Interviewer: A tryptophan sits on a helix of the target, near acidic residues and leucine-bearing strands. The protein is a DUF6894 domain-containing protein from Sphingomonas, and the binder is a nanobody, numbered sequentially along its chain.

Target sequence: MPRWYFHLYQAGDLLLDPEGVEIADLAEVRTRAVAWARDIIAADARNGALYLDTRLCVADDRGATVLDIAFADAIAVVPGRDTVA

Starting nanobody: QVQLQESGGGLVQAGGSLRLSCAASGNRIYLAVMGWYRQAPGKERELVASIAYTGSTNYADSVKGRFTISRDNAKNTVYLQMNSLKPEDTAVYYCAAVGYVGGGRSDVPESYYQYWGQGTQVTVSS

Co-folded model of the target and the binder:
Amino acid sequence: MPRWYFHLYQAGDLLLDPEGVEIADLAEVRTRAVAWARDIIAADARNGALYLDTRLCVADDRGATVLDIAFADAIAVVPGRDTVA
Amino acid sequence: QVQLQESGGGLVQAGGSLRLSCAASGNRIYLAVMGWYRQAPGKERELVASIAYTGSTNYADSVKGRFTISRDNAKNTVYLQMNSLKPEDTAVYYCAAVGYVGGGRSDVPESYYQYWGQGTQVTVSS
């Protein structure tokens, strides 16, 4: 089963995923990557901040990046409604 | 810079309980895998318990049912509750951290742990 590495990148800092995860195909990898990005966003928010310049970069076992998910694209920020005439 | 500070060690009678604490600091430390390791004199350091940011835990067989790892992310603190202590549990206990592990796993090799506390002595008398 292929192994994929879910590295976290922000402002030039890389948090390397040293273990990786076995996932059968790339479509499932994409689904899980979005879910994990949202889990991290939730953890950040619980700790008082949003770091939307963060990217989740998924690499294969050769080190080639196959997905690059910006946190800004993983969620929608819906501002409060202002009614302007 | 991650910094880890253990507390709660001491002398306790067999059958007793202790609670170890590890105060952690660092950027996004709440994403870290946190672990407790122990080393008795003349022995290799061994995993006791670990916990991922997802709440996933891992325990050494020798402590299952007696020890519980938990974390309070609001305080960036990890706890090891040690019950039914035995003289064999006597060791220096180290808090350790891996800054991030994808997929929320807690079962990572010791060599991945980048940050280590100074250790706290636990002595269990018979």

How do they meet?

Designer: Every structure and outcome here is a computational estimate, with nothing measured. The binder's CDR1 reaches the target's helix around Ile40 and Asp44, while CDR3 lies along its strands and the loop containing Asp17 and Glu19. This design is the first template, the best so far, on which mutants are built.

Interviewer: What does p.Leu31Tyr/p.Val101Ala do?

Designer: It is computed to be unfavorable. In the template, CDR1's Leu31 rests against target Ile40, and CDR3's Val101 grazes target Asp17. The mutant has no reliable pose, so neither substitution can be singled out.

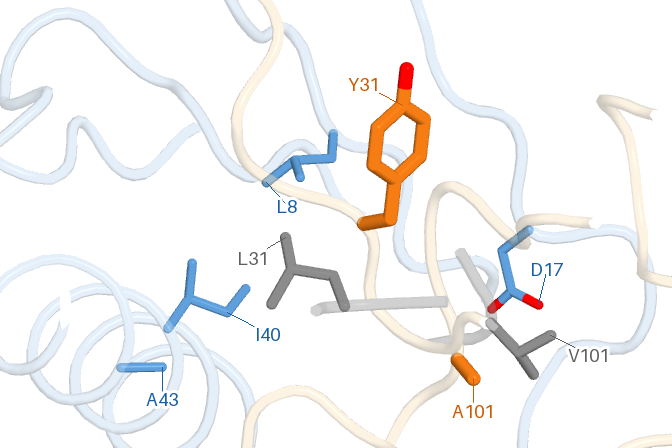
Substitutions p.Leu31Tyr/p.Val101Ala near target Asp17 and Ile40, with old side chains gray, new ones orange and target residues blue. Throughout, dashed lines are the polar contacts of just the one model drawn; the text follows the consensus of the predictions, so the two can differ.

Interviewer: And p.Gly102Ser/p.Tyr112Leu, both in CDR3?

Designer: The predicted effect is positive, and this becomes the template. Gly102 bonds to target Asp17 through its backbone; serine also hydrogen-bonds there and adds packing on target Phe6 and Trp36. Leu112 gives up tyrosine's bond to the target's Pro18 backbone but still covers Pro18 and Glu19. Either substitution could be responsible.

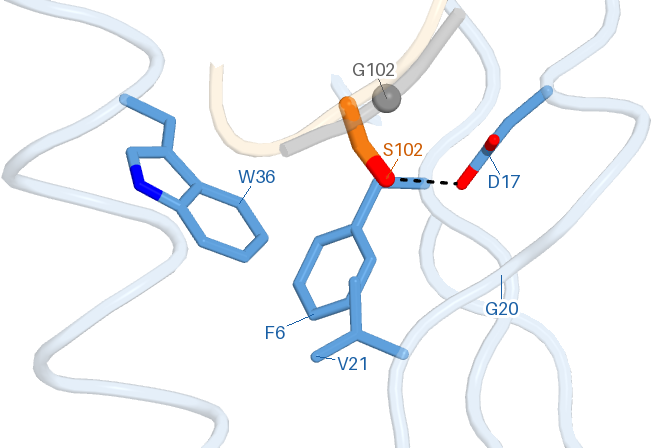
Substitution p.Gly102Ser beside target Phe6, Asp17 and Trp36.

Interviewer: What about p.Tyr100Trp/p.Ser102Gly/p.Leu112Tyr?

Designer: It is level by the score, so the template stays. Like tyrosine, CDR3's Trp100 bonds to the target's Phe6 backbone and contacts Leu8, Leu15, Asp17 and Ile40. The other substitutions restore the starting residues, with Tyr112 bonding to target Pro18 and Glu19. Another large aromatic with a hydrogen-bond donor seems acceptable at 100.

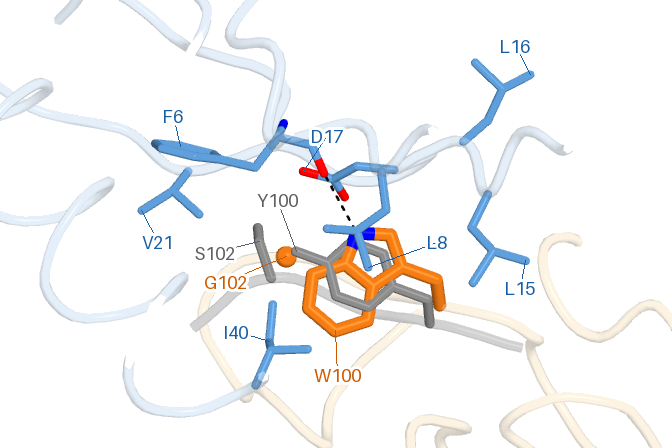
Substitutions p.Tyr100Trp/p.Ser102Gly among target Phe6, Leu8, Leu15 and Asp17.

Interviewer: How does p.Leu31Phe/p.Tyr53Phe fare?

Designer: It is far inferior by the score, with no dependable pose. The template's Leu31 meets target Ile40, and Tyr53 in CDR2 meets Ala43. Both mutants with a ring at 31 fall behind, which may mean limited room, though each carries another substitution.

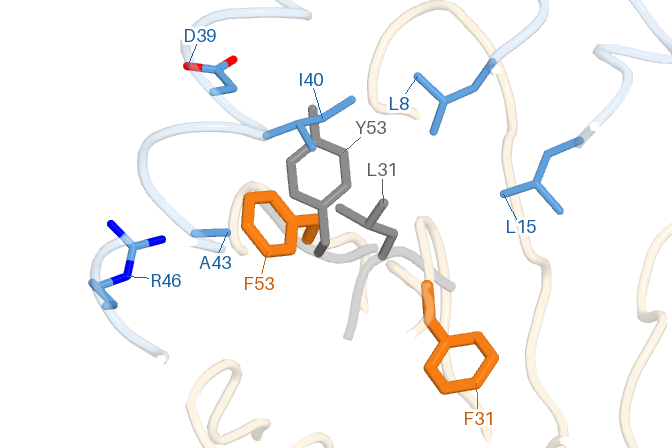
Substitutions p.Leu31Phe/p.Tyr53Phe near target Ile40 and Ala43.

Interviewer: What happens with p.Tyr30Thr/p.Val101Arg?

Designer: The predicted effect is strongly negative, and the pose is uncertain. CDR1's Tyr30 lies across target Ala43, Asp44 and Asn47, hydrogen-bonding to Asp44; threonine probably cannot span that surface. Arginine might suit the target's Asp17 and Glu19, which Val101 brushes, but there is no evidence that it does.

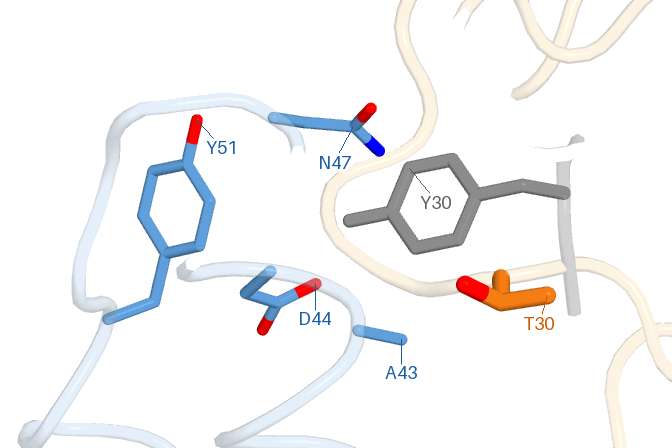
Substitution p.Tyr30Thr beside target Ala43, Asp44 and Asn47.

Interviewer: And p.Gly99Glu/p.Ser102Gly?

Designer: It is computed to be highly favorable and becomes the template. In CDR3, Glu99 packs against target Leu15, where glycine has no steady contact, presumably using its carbon stem. Gly102 loses serine's packing but bonds to target Asp17 through its backbone. Binder Tyr53 also gains target Asp39 and Ile40, so the benefit may be distributed.

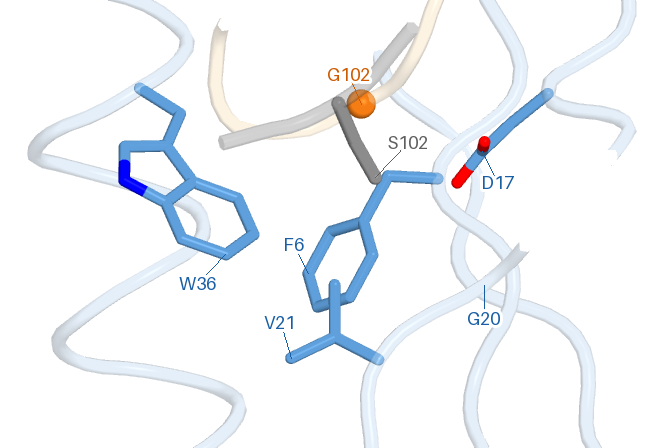
Substitution p.Ser102Gly near target Phe6, Asp17 and Trp36.

Interviewer: What of p.Asn27Tyr/p.Tyr53Phe/p.Gly103Ser?

Designer: It is superior by the score and is the new template. CDR1's Tyr27 bonds to target Gln10 and covers Asp13 and Leu15, where asparagine has no lasting contact. Phe53 trades target Asp39 and Ile40 for Trp36 and Ala43. CDR3's Ser103 bonds to target Glu19, whereas glycine only skims Trp36. Binder Thr54 and Tyr100 now reach Trp36 too, though Tyr100 leaves Ile40. No substitution gets sole credit.

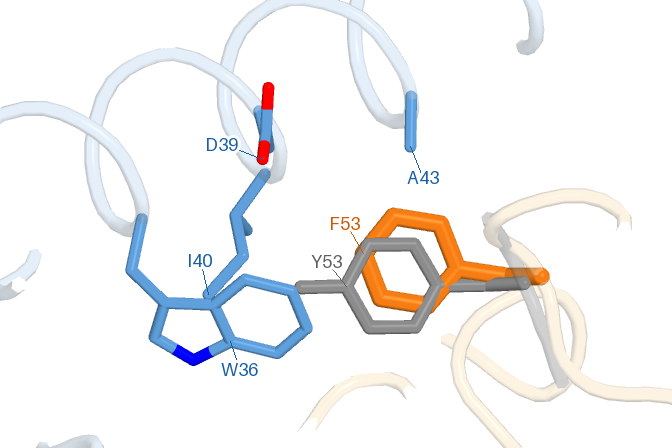
Substitution p.Tyr53Phe by target Trp36, Asp39, Ile40 and Ala43.

Interviewer: How about p.Leu31Glu/p.Gly102Asn/p.Ser103Phe?

Designer: That mutant is computed to be very unfavorable, without a trustworthy pose. It puts a charge where the template meets greasy target Ile40, enlarges the glycine beside target Asp17, and removes the hydroxyl that bonds to target Glu19. Any of these could cost it.

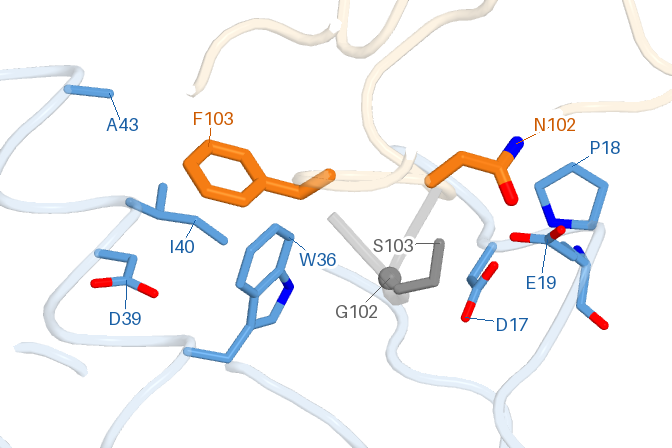
Substitutions p.Gly102Asn/p.Ser103Phe, laid onto the template's pose, near target Asp17, Glu19 and Trp36.

Interviewer: And p.Phe53Gln/p.Tyr100Lys?

Designer: It is far inferior by the score, and no pose is convincing. The template's Tyr100 nestles among target Phe6, Leu8, Leu15, Leu16, Asp17 and Trp36, while Phe53 covers Trp36 and Ala43. Flexible polar chains are probably poor replacements for rings on these largely nonpolar surfaces.

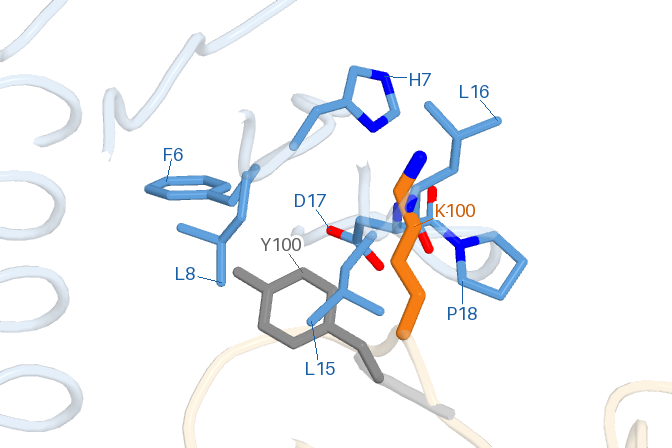
Substitution p.Tyr100Lys, laid onto the template's pose, among target Phe6, Leu8 and Leu15.

Interviewer: What does p.Tyr27Thr/p.Leu112Tyr give?

Designer: A large negative predicted effect. Thr27 only brushes target Asp13, losing Gln10 and Leu15, although binder Arg28 picks up Gln10. Tyr112 covers target Pro18 and Glu19 as leucine does, while binder Val101 loses Pro18. The contacts point mainly to the missing ring at 27.

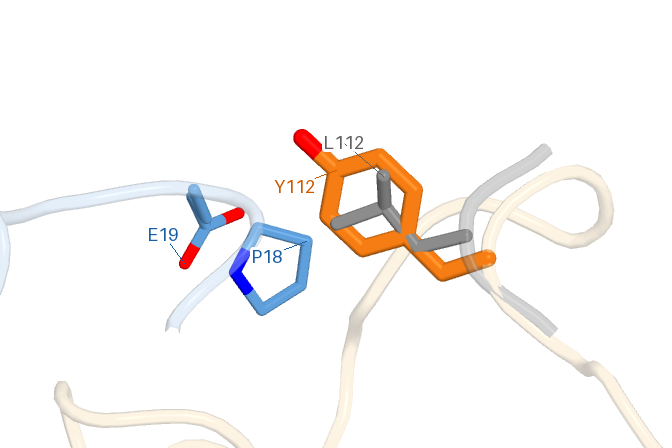
Substitution p.Leu112Tyr against target Pro18 and Glu19.

Interviewer: And p.Leu31Val/p.Gly102Lys?

Designer: It is computed to be strongly unfavorable, with an unresolved pose. Valine may fall short of target Ile40, and lysine may disturb the backbone bond to target Asp17. Nearby acidic residues evidently do not guarantee that a positive charge helps.

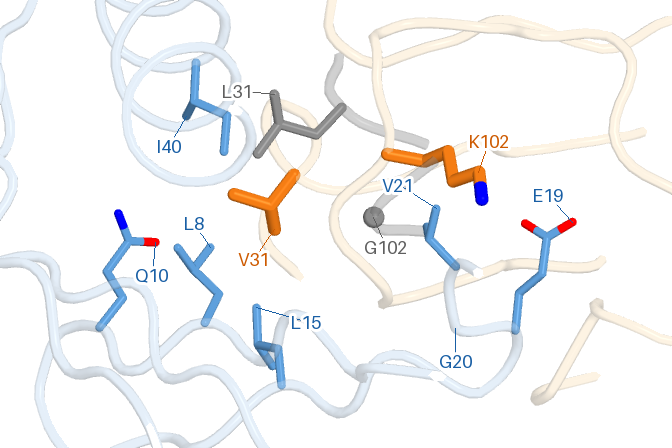
Substitutions p.Leu31Val/p.Gly102Lys near target Glu19, Val21 and Ile40.

Interviewer: What about p.Tyr27Glu/p.Gly102Ser?

Designer: It falls far behind by the score. Glu27 makes only glancing contact with target Gln10 and Tyr51, and target Asp13 may repel it. Ser102 bonds to target Asp17 and packs on Phe6 and Trp36, but binder Thr54 loses Trp36 and Tyr100 loses Leu16. Serine appears in an earlier favorable mutant, so position 27 is the likelier cause.

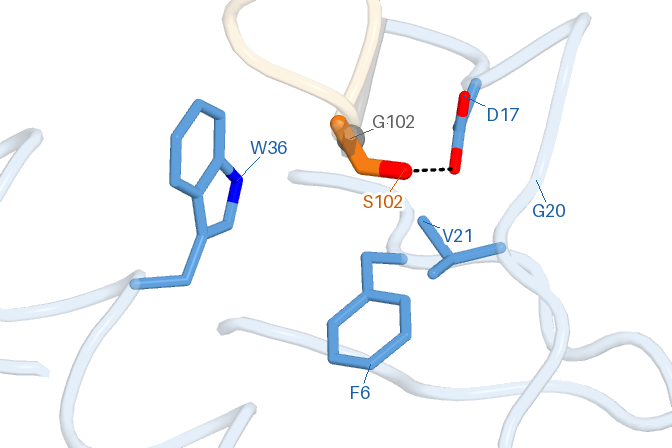
Substitution p.Gly102Ser with target Phe6, Asp17 and Trp36.

Interviewer: How does p.Tyr100Phe/p.Val108Pro compare?

Designer: The predicted effect is negative. Phe100 keeps target Leu8, Leu15 and Asp17 and gains Ile40, but without the hydroxyl it bonds to neither the Phe6 backbone nor Trp36. CDR3's Pro108 loses valine's faint touch on target Glu19, and binder Thr54, Val101 and Ser103 shed contacts. The hydroxyl probably helps seat the loop, though proline could also distort it.

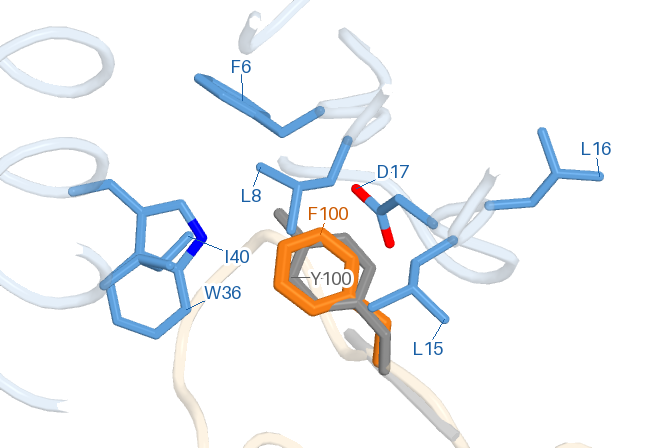
Substitution p.Tyr100Phe among target Phe6, Leu8, Leu15 and Trp36.

Interviewer: And p.Tyr27Leu/p.Tyr30Trp?

Designer: It is computed to be very unfavorable. Leu27 finds no steady partner. Trp30 still bonds to target Asp44 and touches Asn47, but covers less of the helix. Binder Arg28 abandons its salt bridge with Asp44 and its contacts with target Tyr51 and Thr54, turning to Gln10 and Asp13. That rearrangement, even with Ser103 reaching target Trp36, apparently does not compensate.

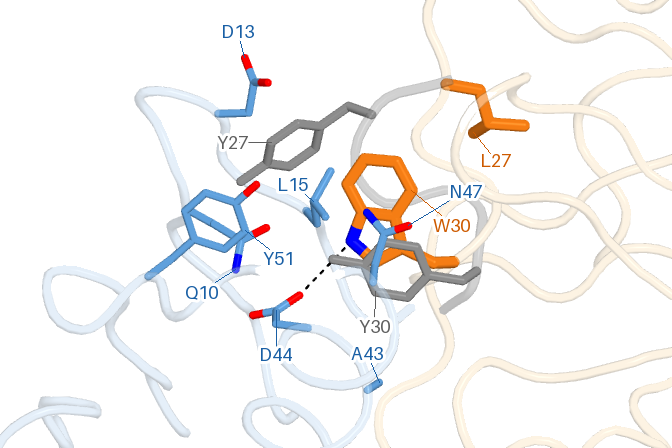
Substitutions p.Tyr27Leu/p.Tyr30Trp near target Gln10, Asp13, Asp44 and Asn47.

Interviewer: What follows from p.Tyr27Leu/p.Val98Pro/p.Tyr100Gly?

Designer: A mutant far inferior by the score, in a different pose. None of the new residues holds a steady contact. CDR3's Val98 only grazes target Pro18 in the template, so losing both tyrosines, with their packing and hydrogen bonds, is the more plausible explanation.

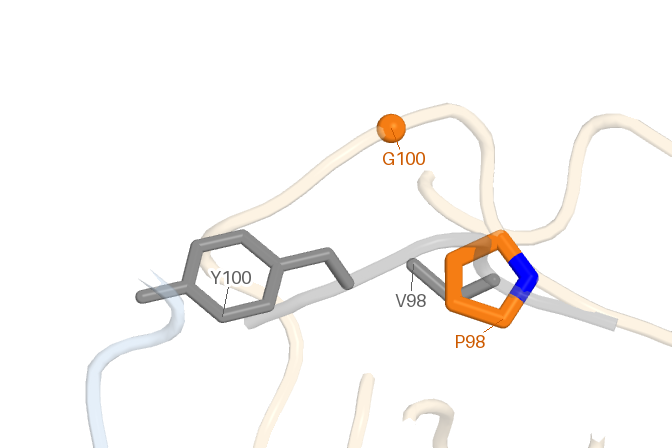
Substitutions p.Val98Pro/p.Tyr100Gly, with the old binder laid onto the new pose and no target residue near enough to draw.

Interviewer: And p.Tyr27Ser/p.Arg28Tyr/p.Glu99Val?

Designer: The predicted effect is negative. Ser27 and Val99 lose their hold, while Tyr28 takes over target Gln10, Asp13 and Leu15, and binder Tyr30 also bonds to Gln10. The neighboring ring may partly replace Tyr27, but arginine's links to target Asp44, Tyr51 and Thr54 are gone.

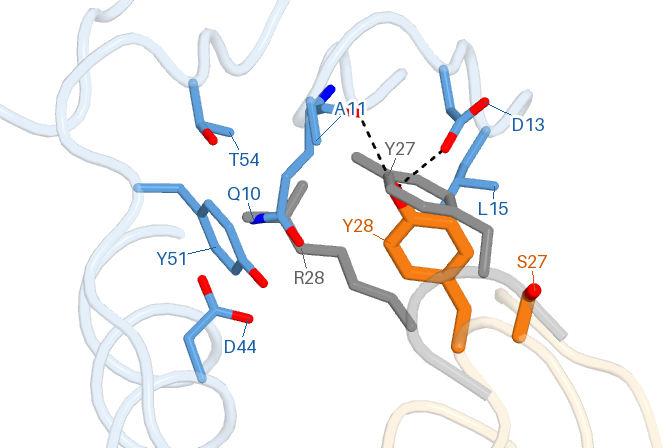
Substitutions p.Tyr27Ser/p.Arg28Tyr near target Gln10, Asp13, Leu15 and Asp44.

Interviewer: What about p.Tyr30Ser/p.Glu99Met?

Designer: It is computed to be strongly unfavorable, and its pose cannot be trusted. Like threonine, serine probably lacks Tyr30's reach across target Ala43, Asp44 and Asn47. Whether methionine could replace Glu99 against target Leu15 remains open.

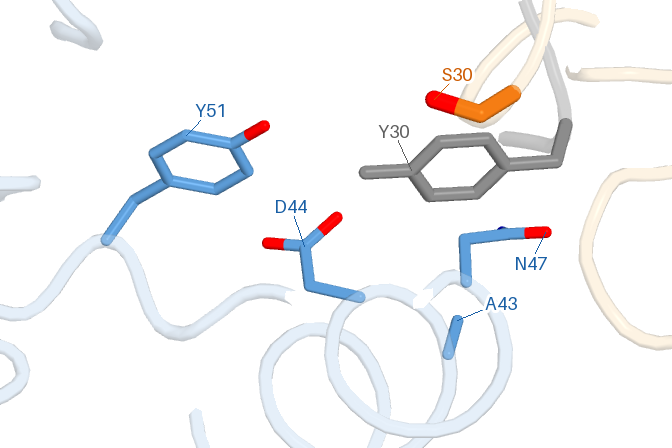
Substitution p.Tyr30Ser near target Ala43, Asp44 and Asn47.

Interviewer: How does p.Tyr27Trp/p.Val108Thr fare?

Designer: It is inferior by the score. Trp27 retains target Asp13 but loses Gln10 and Leu15, so a ring alone seems insufficient. Thr108 bonds to target Glu19, which valine hardly meets, but binder Ser103 and Arg105 lose their hydrogen bond and salt bridge to it. The new bond appears to displace existing ones.

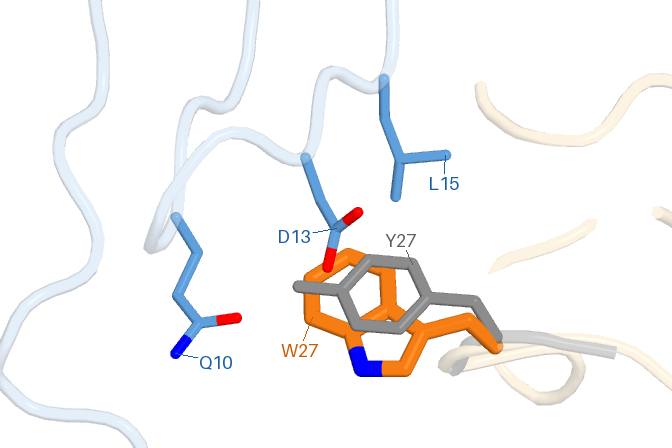
Substitution p.Tyr27Trp beside target Gln10, Asp13 and Leu15.

Interviewer: And p.Tyr27Thr/p.Gly102Trp?

Designer: The predicted effect is strongly negative. Thr27 has no stable contact. Trp102 packs on target Phe6, Val21, Arg32 and Trp36, with a backbone bond to Trp36 replacing that to Asp17. Meanwhile binder Thr54, Val101 and Ser103 lose their partners. Its bulk may shift the loop, but the loss of Tyr27 clouds that reading.

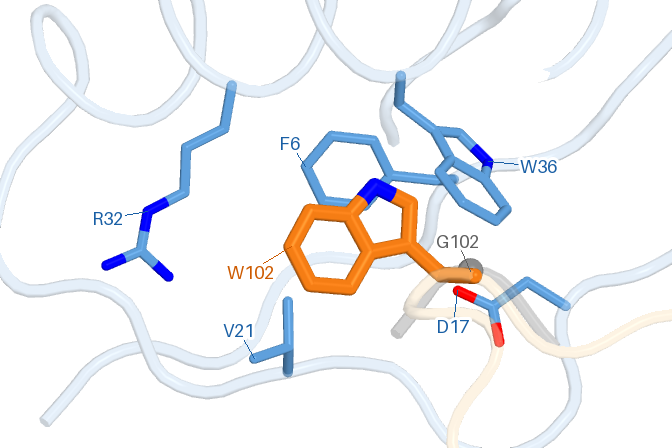
Substitution p.Gly102Trp among target Phe6, Val21, Arg32 and Trp36.

Interviewer: Which design is best overall?

Designer: The template carrying p.Asn27Tyr/p.Tyr53Phe/p.Gly99Glu/p.Gly103Ser/p.Tyr112Leu. It is far superior to the start by the score, with a confidently predicted interface.

Final nanobody: QVQLQESGGGLVQAGGSLRLSCAASGYRIYLAVMGWYRQAPGKERELVASIAFTGSTNYADSVKGRFTISRDNAKNTVYLQMNSLKPEDTAVYYCAAVEYVGSGRSDVPESLYQYWGQGTQVTVSS

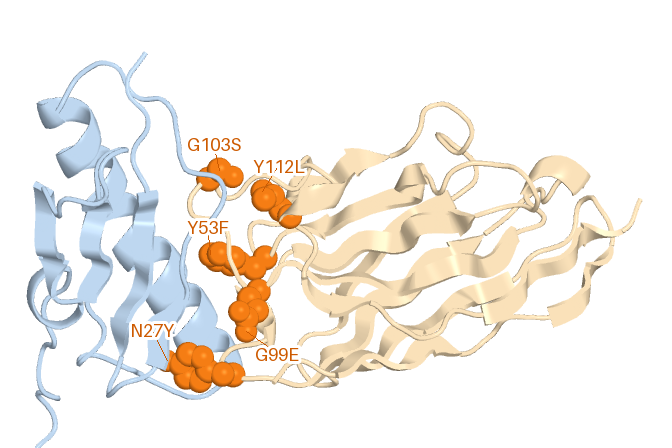
The final complex, with the target pale blue, the binder pale orange and side chains that differ from the start as orange spheres.

Interviewer: What does this target want from a binder?

Designer: The predictions favor aromatics that both pack and hydrogen-bond: Tyr100 among the target's strands and Trp36, Tyr27 over its Gln10 and Leu15, and Tyr30 along its helix at Asp44. Binder Arg28 and Arg105 pair with target Asp44 and Glu19, and Ser103 adds a bond to Glu19. Packing comes from Leu31 on target Ile40, Phe53 on Trp36, Glu99 on Leu15 and Leu112 on Pro18. Position 102 appears to suit glycine or serine, which preserve a bond to target Asp17.

They disfavor shrinking those tyrosines, removing the hydrogen-bond donor at 100, replacing Leu31, enlarging 102 beyond serine, and adding contacts at the expense of existing ones. Because the substitutions come in groups, each single-position preference remains an inference.